The target is small ribosomal subunit protein bS20 from Planctomycetota: MPNSNSATKRLRQNVTRRDRNRAVKSDLRTQLRKVHAAVAAGDVATAEAEFIVVAKKLDQAGSSKIMHRNTASRTKSRLQKAIKAVKQKAAQ

The starting binder is a nanobody (VHH): QVQLVETGGGLVQPGGSLKLSCAASGSTYVIDDMGWYRQAPGKQRELVATMSYNGGINSEDSVKGRFTISRDNAKNTVYLQMNSLKPEDTAVYYCNALILDDGFDYYWGQGTQVTVSS

The predicted pose of the binder on its target:
Amino acid sequence: MPNSNSATKRLRQNVTRRDRNRAVKSDLRTQLRKVHAAVAAGDVATAEAEFIVVAKKLDQAGSSKIMHRNTASRTKSRLQKAIKAVKQKAAQ
Amino acid sequence: QVQLVETGGGLVQPGGSLKLSCAASGSTYVIDDMGWYRQAPGKQRELVATMSYNGGINSEDSVKGRFTISRDNAKNTVYLQMNSLKPEDTAVYYCNALILDDGFDYYWGQGTQVTVSS
């Protein structure tokens, strides 16, 4: 069997994986912007709702190794701190 | 830890110009996606202009033609050139940027005051 068929399959799989990874990171940027926009507006309810969405996406990226799991965990922790700070300012 | 530092604010007369800078201090971390926001007294923080990681630019209608966002990758610095300033532009200006550090998240700067007054 020609090695060219196997190499072509691997090349197509590599391009598809790269495109999927880029799409996942682009989606993360969009969701992160939504959280930070809500934080900047002082909109705690929206910030918390969007955090739930992005936290799931961060966990999925860590599990699929698109992102190191420690990076995903650190990002979630930083977002939680930012939302907590907004909640404290709103209560003042 | 990464800190974003805005500089270039001040007091100017109507019609004047200012150039704001935003840099990541204490590291060589790459600024990915970024934007400038402003907050006038008693108002919510609002978007002014953004630059995506691949160079796409978007500006709010109220500042189009007057404000220009740019970056210098060699200095890892983002700028906001503000021309034809009006009293309505008076606000604290904040940069917000995605920093490629050991996380994947946006950081806010501390803000720089811009005051446009006679």
């Amino acid at each position: 069997m020609p090695n060219s068929n196997s190499a072509t399959k691997r090349l197509r799989q590599n391009v598809t994986r790269r495109d999927r990874n880029r799409a996942v990171k682009s989606d993360l940027r969009t969701q992160l912007r939504k959280v930070h926009a809500a934080v900047a507006a002082g909109d705690v309810a929206t910030a918390e709702a969007e955090f739930i969405v992005v936290a799931k996406k961060l966990d999925q990226a860590g599990s699929s190794k698109i992102m190191h799991r420690n990076t995903a965990s650190r990002t979630k922790s930083r977002l939680q701190k930012a939302i907590k700070a907004v909640k404290q300012k709103a209560a003042q | 830890q990464v800190q974003l530092v805005e500089t270039g604010g001040g007091l100017v007369q109507p019609g004047g110009s200012l150039k704001l800078s935003c840099a990541a201090s204490g590291s060589t971390y790459v600024i990915d996606d970024m934007g400038w926001y402003r907050q006038a007294p008693g108002k919510q923080r609002e978007l002014v202009a953004t630059m995506s990681y691949n160079g796409g630019i978007n500006s709010e209608d109220s500042v189009k033609g007057r404000f220009t966002i740019s970056r210098d990758n060699a200095k890892n610095t983002v700028y906001l050139q503000m021309n034809s300033l009006k009293p309505e532009d008076t606000a604290v200006y904040y940069c917000n940027a995605l920093i490629l550090d050991d996380g994947f998240d946006y950081y806010w700067g501390q803000g720089t005051q811009v005051t446009v007054s006679s």

The site is a largely helical surface where the target's arginines R29, R33, R74 and R78 surround a less polar patch of L32, H36, M67 and L79. The nanobody covers it mainly with CDR3, while D32 and D33 in its CDR1 pair with the target's R29 and R33. Numbering is sequential along each chain, with no antibody scheme, so any position above 92 is the binder's.

All structures here are modelled, and every effect on binding is predicted from them, not measured. Each round edits the reference, the best design so far, and is compared with it.

## Round 1

Q: What does L98W+D105S+Y106Q do in CDR3?

A: Predicted affinity is much lower, and the starting design remains the reference. Originally, L98 lies against the target's R29, D105 hydrogen-bonds to its H36, and Y106 spreads over its L32, R33 and H36. The variant has no reliable pose, so its contacts are unknown. Losing the broad ring at 106 may matter, but any of the edits could be responsible.

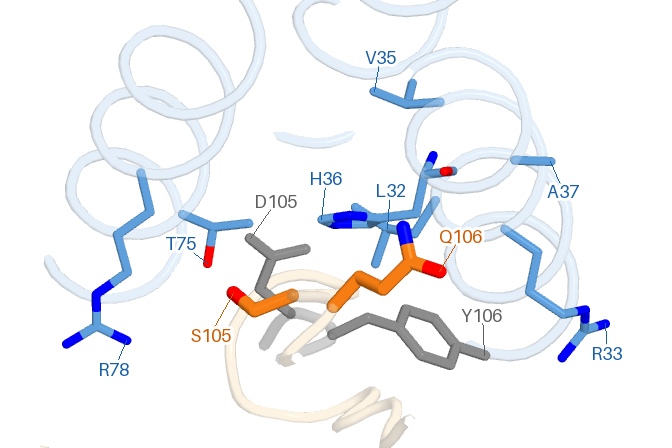
Y106Q and D105S laid onto the earlier pose near target L32, R33, H36 and T75, with old side chains gray, new ones orange and target residues blue. Dashes in these pictures mark polar contacts in a single prediction; only those that persist from model to model count as bonds in the text.

## Round 2

Q: How does L100E+F104P+D105W fare in the same loop?

A: It gives higher predicted affinity and becomes the reference. P104 keeps the old phenylalanine's contacts with target L32 and M67, while giving up L28, R29 and a backbone hydrogen bond to T75. W105 trades the aspartate's hydrogen bond for a large ring against target H36, R78 and L79. Position 100 has no lasting contact before or after. Elsewhere, the binder's Y37 meets target R33, while D102 loses its salt bridge to target R78.

Tryptophan plausibly suits the mix of leucine, histidine and arginine here, and proline may stiffen the loop, though neither edit is isolated.

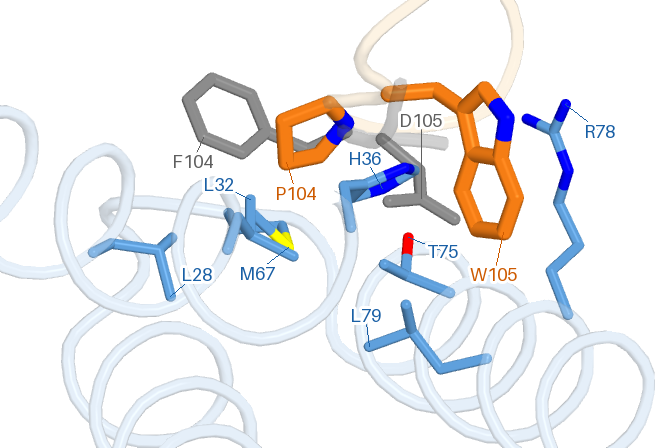
F104P and D105W with target L32, H36, M67, R78 and L79.

## Round 3

Q: What follows from D102V+W105I, two branched aliphatic side chains in CDR3?

A: Predicted affinity falls far below the reference, which stays. Valine cannot replace the salt bridge from D102 to target R74, and isoleucine offers less surface than W105 lays across target H36, R78 and L79. With no dependable pose for the variant, these remain possible explanations.

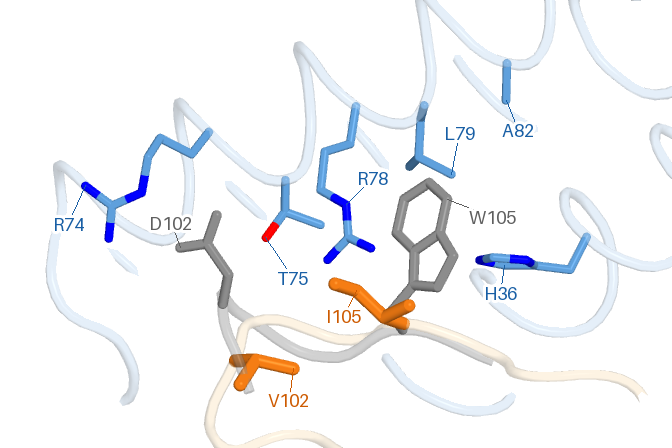
W105I and D102V laid onto the earlier pose near target H36, R74, R78 and L79.

## Round 4

Q: And Y53S+D102G, which trims the binder's CDR2 and CDR3?

A: Predicted affinity is lower, so neither edit is kept. The binder's position 53 has no stable contact as tyrosine or serine. G102 replaces the salt bridge to target R74 with a backbone hydrogen bond, and framework W108 loses touch with target A40. Either change could contribute in this setting.

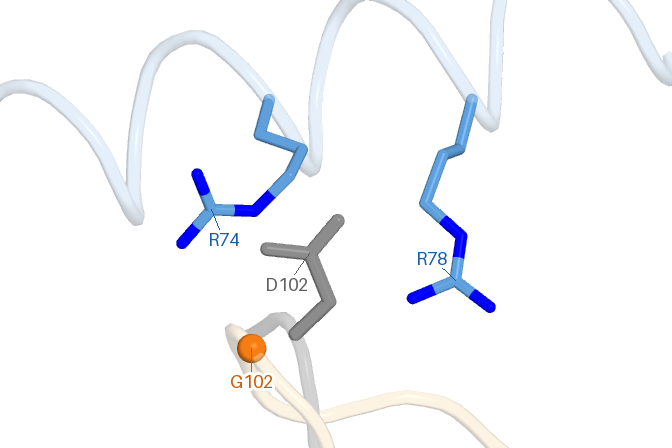
D102G with target R74 and R78.

## Round 5

Q: What happens with Y53S+N96E+I99V, again in the binder's CDR2 and CDR3?

A: The result is a much higher predicted affinity, and all three edits enter the reference. N96 made no regular contact, but the longer, negatively charged E96 forms a salt bridge with target R33. The binder's Y37 now hydrogen-bonds to that arginine, and W108 rests against it. S53 and V99, like their predecessors, have no persistent contact.

The gain comes despite lost salt bridges from the binder's D32 to target R29 and from D101 to target R78, and the loss of L98's contact with R29. Surrounding R33 with complementary groups seems the likeliest benefit, although E96 is not tested alone.

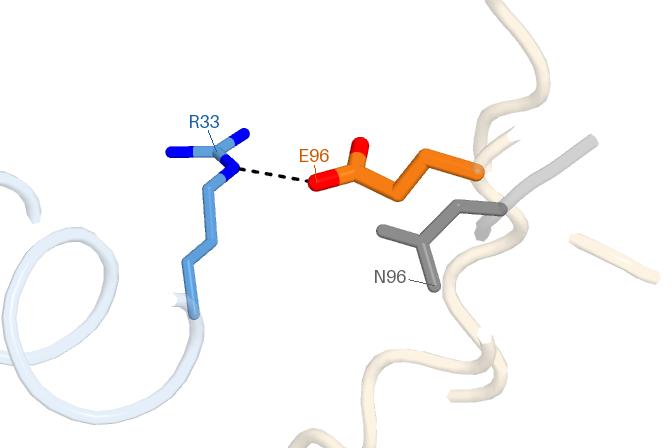
N96E with target R33.

## Round 6

Q: Where does D102G+P104F+W105D lead, with the starting residues back at 104 and 105?

A: To a much lower predicted affinity, leaving the reference unchanged. F104 regains its backbone hydrogen bond to target T75 and D105 its bond to H36, but the tryptophan's contacts with R78 and L79 disappear. G102 holds target R74 through the backbone alone.

The pose shifts: the binder's D32, D33 and L98 engage target R29, while its Y37 and W108 no longer lie against target R33. New salt bridges apparently do not make up for the lost packing.

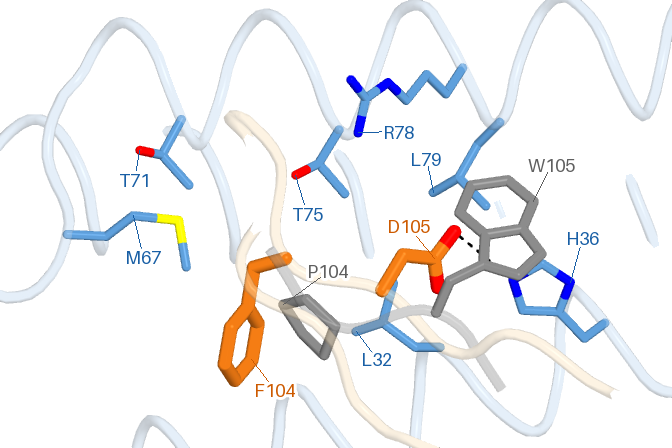
P104F and W105D with target L32, H36, M67, T75, R78 and L79.

## Round 7

Q: How does CDR3 respond to E96Y+D102A+Y106R?

A: Predicted affinity is far lower, and the edits are dropped. They remove the acids paired with target R33 and R74, and put a positive charge where Y106 lies among target R29, L32, R33 and H36. Charge repulsion is a reasonable guess, but no trustworthy pose emerges to support it.

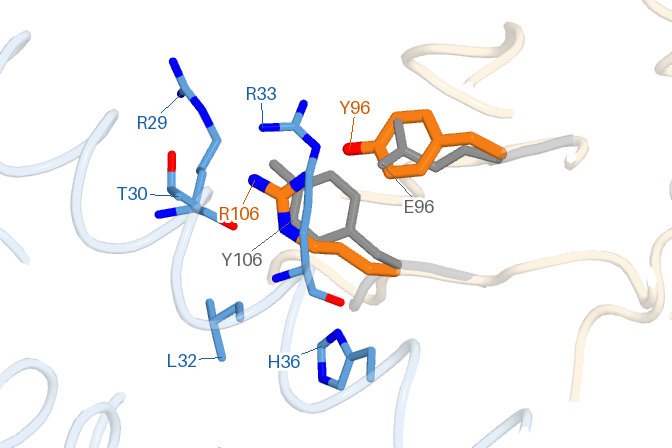
Y106R and E96Y laid onto the earlier pose near target R29, L32, R33 and H36.

## Round 8

Q: What about W105Y+Y106W+Y107K, along CDR3's aromatic stretch?

A: This set has a much lower predicted affinity and is not kept. The rings at 105 and 106, which flank target H36, exchange sizes, and lysine replaces the tyrosine that hydrogen-bonds to target R78. The pose is uncertain. Ring shape may matter, or the lysine may be unwelcome beside an arginine.

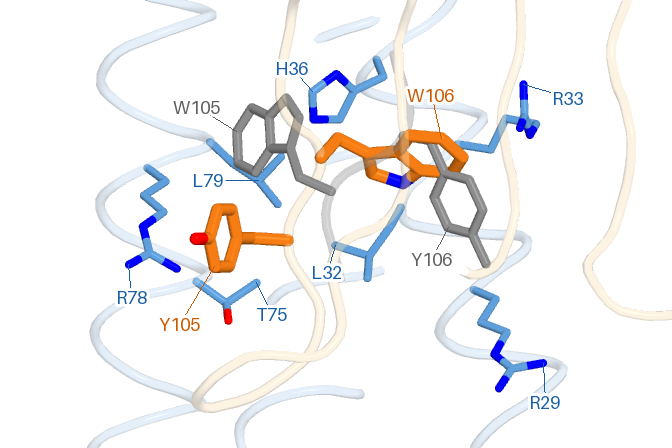
Y106W and W105Y with target R29, L32, R33, H36, R78 and L79.

## Round 9

Q: What comes of W105T+Y106T, two threonines in that stretch?

A: The reference stands, as predicted affinity is much lower. W105 and Y106 together cover target L32, H36, L79 and neighbouring arginines. Small polar side chains probably cannot span that surface, and the variant finds no convincing placement.

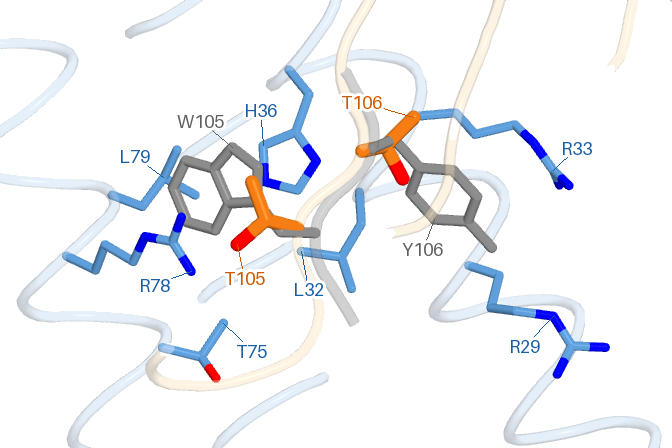
Y106T and W105T laid onto the earlier pose near target L32, R33, H36, R78 and L79.

## Round 10

Q: What is the effect of E96K+W105D+Y106W in CDR3?

A: Far lower predicted affinity rules these edits out. Lysine reverses the charge that pairs with target R33, aspartate removes the ring against target R78 and L79, and tryptophan enlarges the side chain beside target L32. Without a reliable pose, their shares cannot be separated.

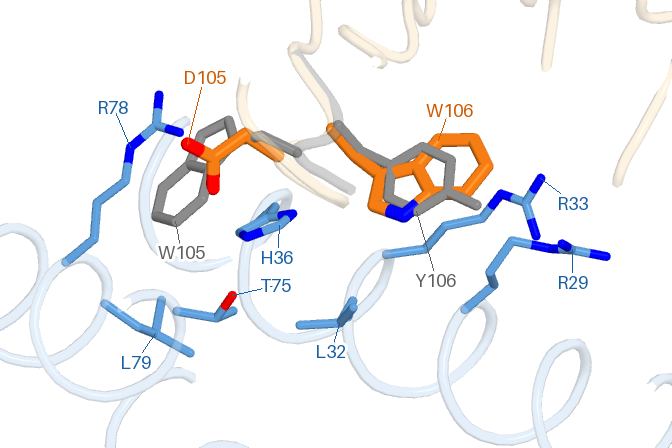
W105D and Y106W laid onto the earlier pose near target L32, R33, H36, R78 and L79.

## Round 11

Q: How does P104A+Y107V, on either side of the 105–106 pair, compare?

A: It is much lower in predicted affinity, and the reference holds. P104 only grazes target L32, H36 and M67, so its value may lie in shaping the backbone. Valine cannot make Y107's hydrogen bond to target R78. The variant's pose is unresolved, suggesting that keeping W105 and Y106 is not enough.

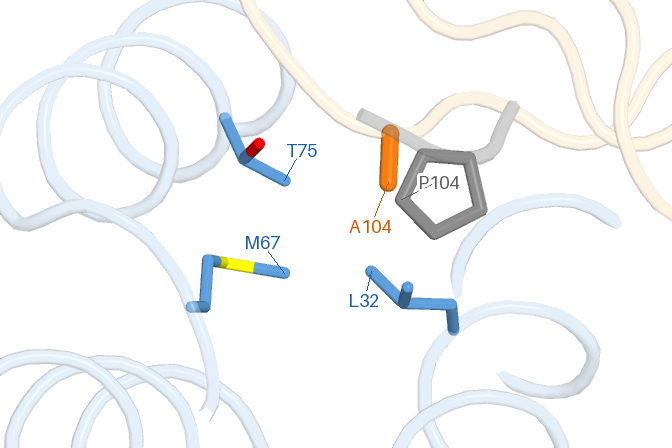
P104A with target L32, M67 and T75.

## Round 12

Q: What does CDR3 make of D102E+W105S+Y106S?

A: Predicted affinity ends up much lower, so nothing carries forward. Glutamate preserves the charge that D102 presents to target R74, but the serines remove both rings around target H36. That lost surface is the likelier cause, though there is no credible pose to examine.

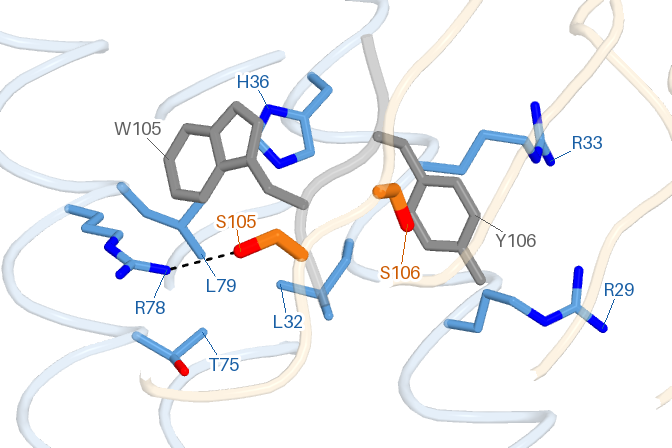
Y106S and W105S with target L32, R33, H36, R78 and L79.

## Round 13

Q: What happens when Y29S+D102G edits the binder's CDR1 and CDR3?

A: Predicted affinity is higher, making this the new reference. The binder's position 29 has no consistent contact with either side chain. G102 exchanges a hydrogen bond to target T71 and a salt bridge to R74 for a backbone hydrogen bond to R74.

These contacts do not explain the gain. D102G also appears in rounds 4 and 6, where predicted affinity is lower, so the accompanying residues seem to matter.

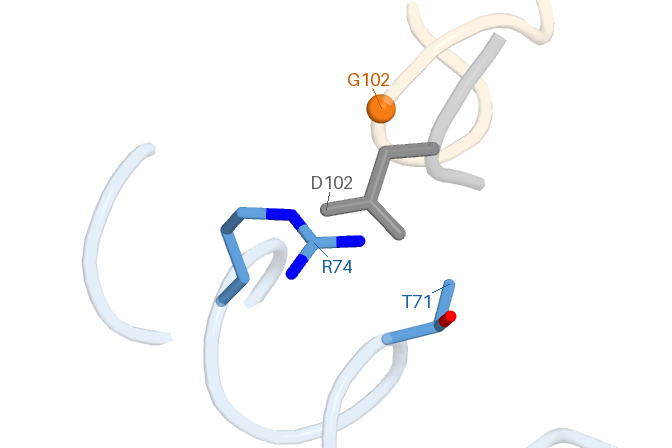
D102G with target T71 and R74.

## Round 14

Q: What does P104R+Y106W+Y107Q bring to CDR3?

A: It brings a much lower predicted affinity and is set aside. A charged arginine replaces the proline against target L32 and M67, tryptophan adds bulk beside target R33 and H36, and glutamine replaces R78's tyrosine partner. As in rounds 8 and 10, a variant containing W106 lacks a secure pose, but that edit never comes alone.

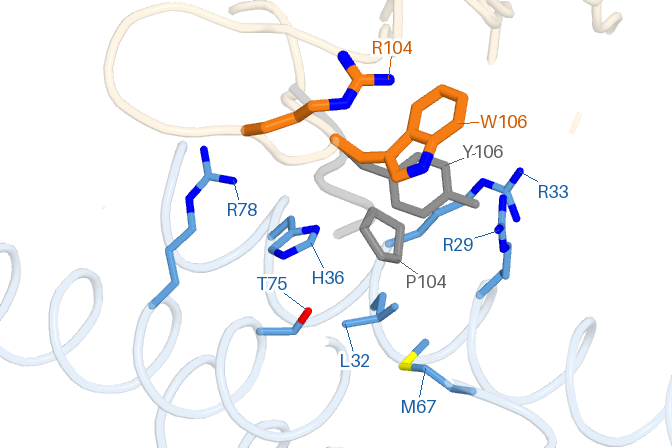
Y106W and P104R laid onto the earlier pose near target L32, R33, H36 and M67.

## Round 15

Q: How does the CDR3 pair G102N+Y106L turn out?

A: Predicted affinity is far lower than for the reference, which is retained. N102 keeps the backbone hydrogen bond to target R74. L106 still touches target L32, R33 and H36, but loses R29 and the backbone hydrogen bond to H36. W105 also loses target A82, and W108 lets go of R33, while the binder's D33 and L98 pick up target R29.

Because the contact at 102 survives, the leucine is the stronger suspect. Tyrosine's flat ring may help seat its neighbours.

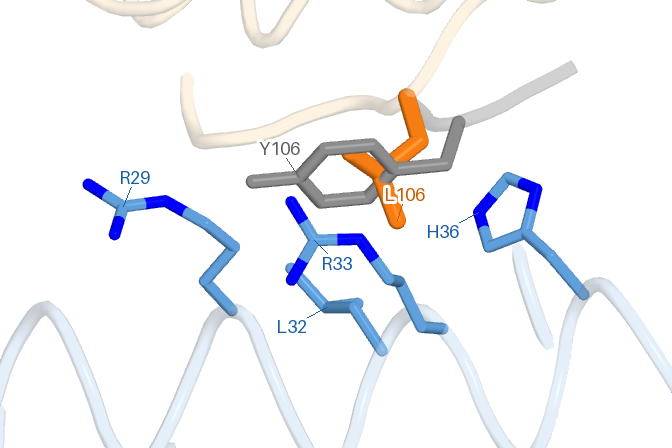
Y106L with target R29, L32, R33 and H36.

## Round 16

Q: What results from E96Q+P104S in CDR3?

A: Much lower predicted affinity results, and the reference stays. Glutamine has nearly glutamate's shape but lacks the charge for a salt bridge to target R33. Serine is more flexible and polar than the proline beside target L32 and M67. No clear pose is found, and either loss could account for it.

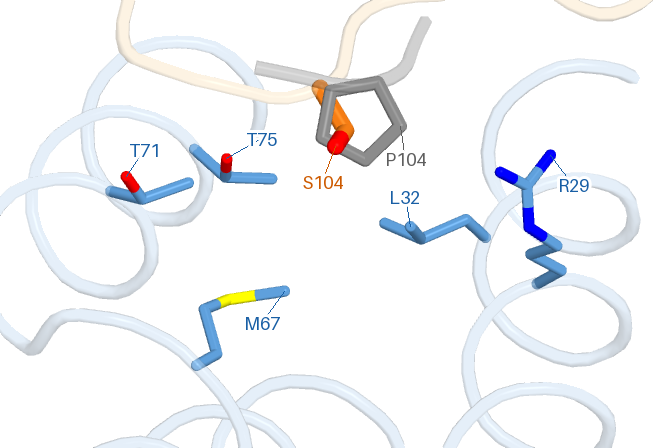
P104S with target L32, M67 and T75.

## What the target wants

The best design overall comes from round 13: QVQLVETGGGLVQPGGSLKLSCAASGSTSVIDDMGWYRQAPGKQRELVATMSSNGGINSEDSVKGRFTISRDNAKNTVYLQMNSLKPEDTAVYYCEALVEDGGPWYYWGQGTQVTVSS

It carries Y29S+Y53S+N96E+I99V+L100E+D102G+F104P+D105W, with a confidently modelled interface and much higher predicted affinity than the start.

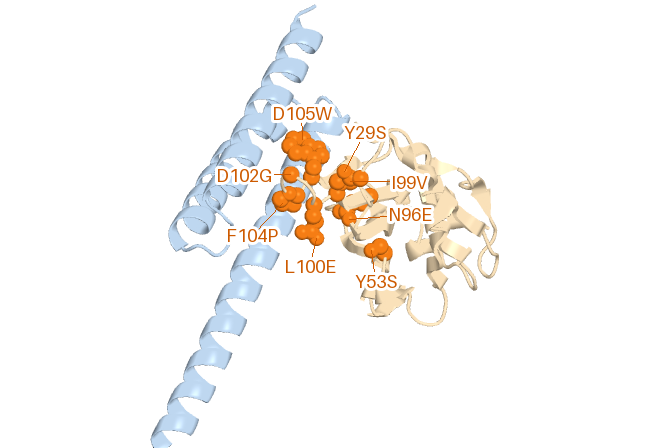
The final complex, with the target pale blue, the binder pale orange and side chains that differ from the start as orange spheres.

The predictions favor an aromatic core in CDR3: tryptophan at 105 against target H36, R78, L79 and A82, and tyrosine at 106 across target R29, L32, R33 and H36. Beside them, they favor proline at 104 against target L32 and M67, and tyrosine at 107 to hydrogen-bond with target R78.

They also favor an acid at 96 facing target R33, supported by the binder's framework Y37 and W108. E100 pairs with target R29 in the final model, although it has no such contact when introduced. At 102, a backbone hydrogen bond to target R74 can suffice.

Since edits always come in groups, single positions remain uncertain. The predictions nonetheless argue against replacing the rings at 105 to 107, giving up P104, removing the charge at 96, or bringing lysine or arginine toward this already positive surface.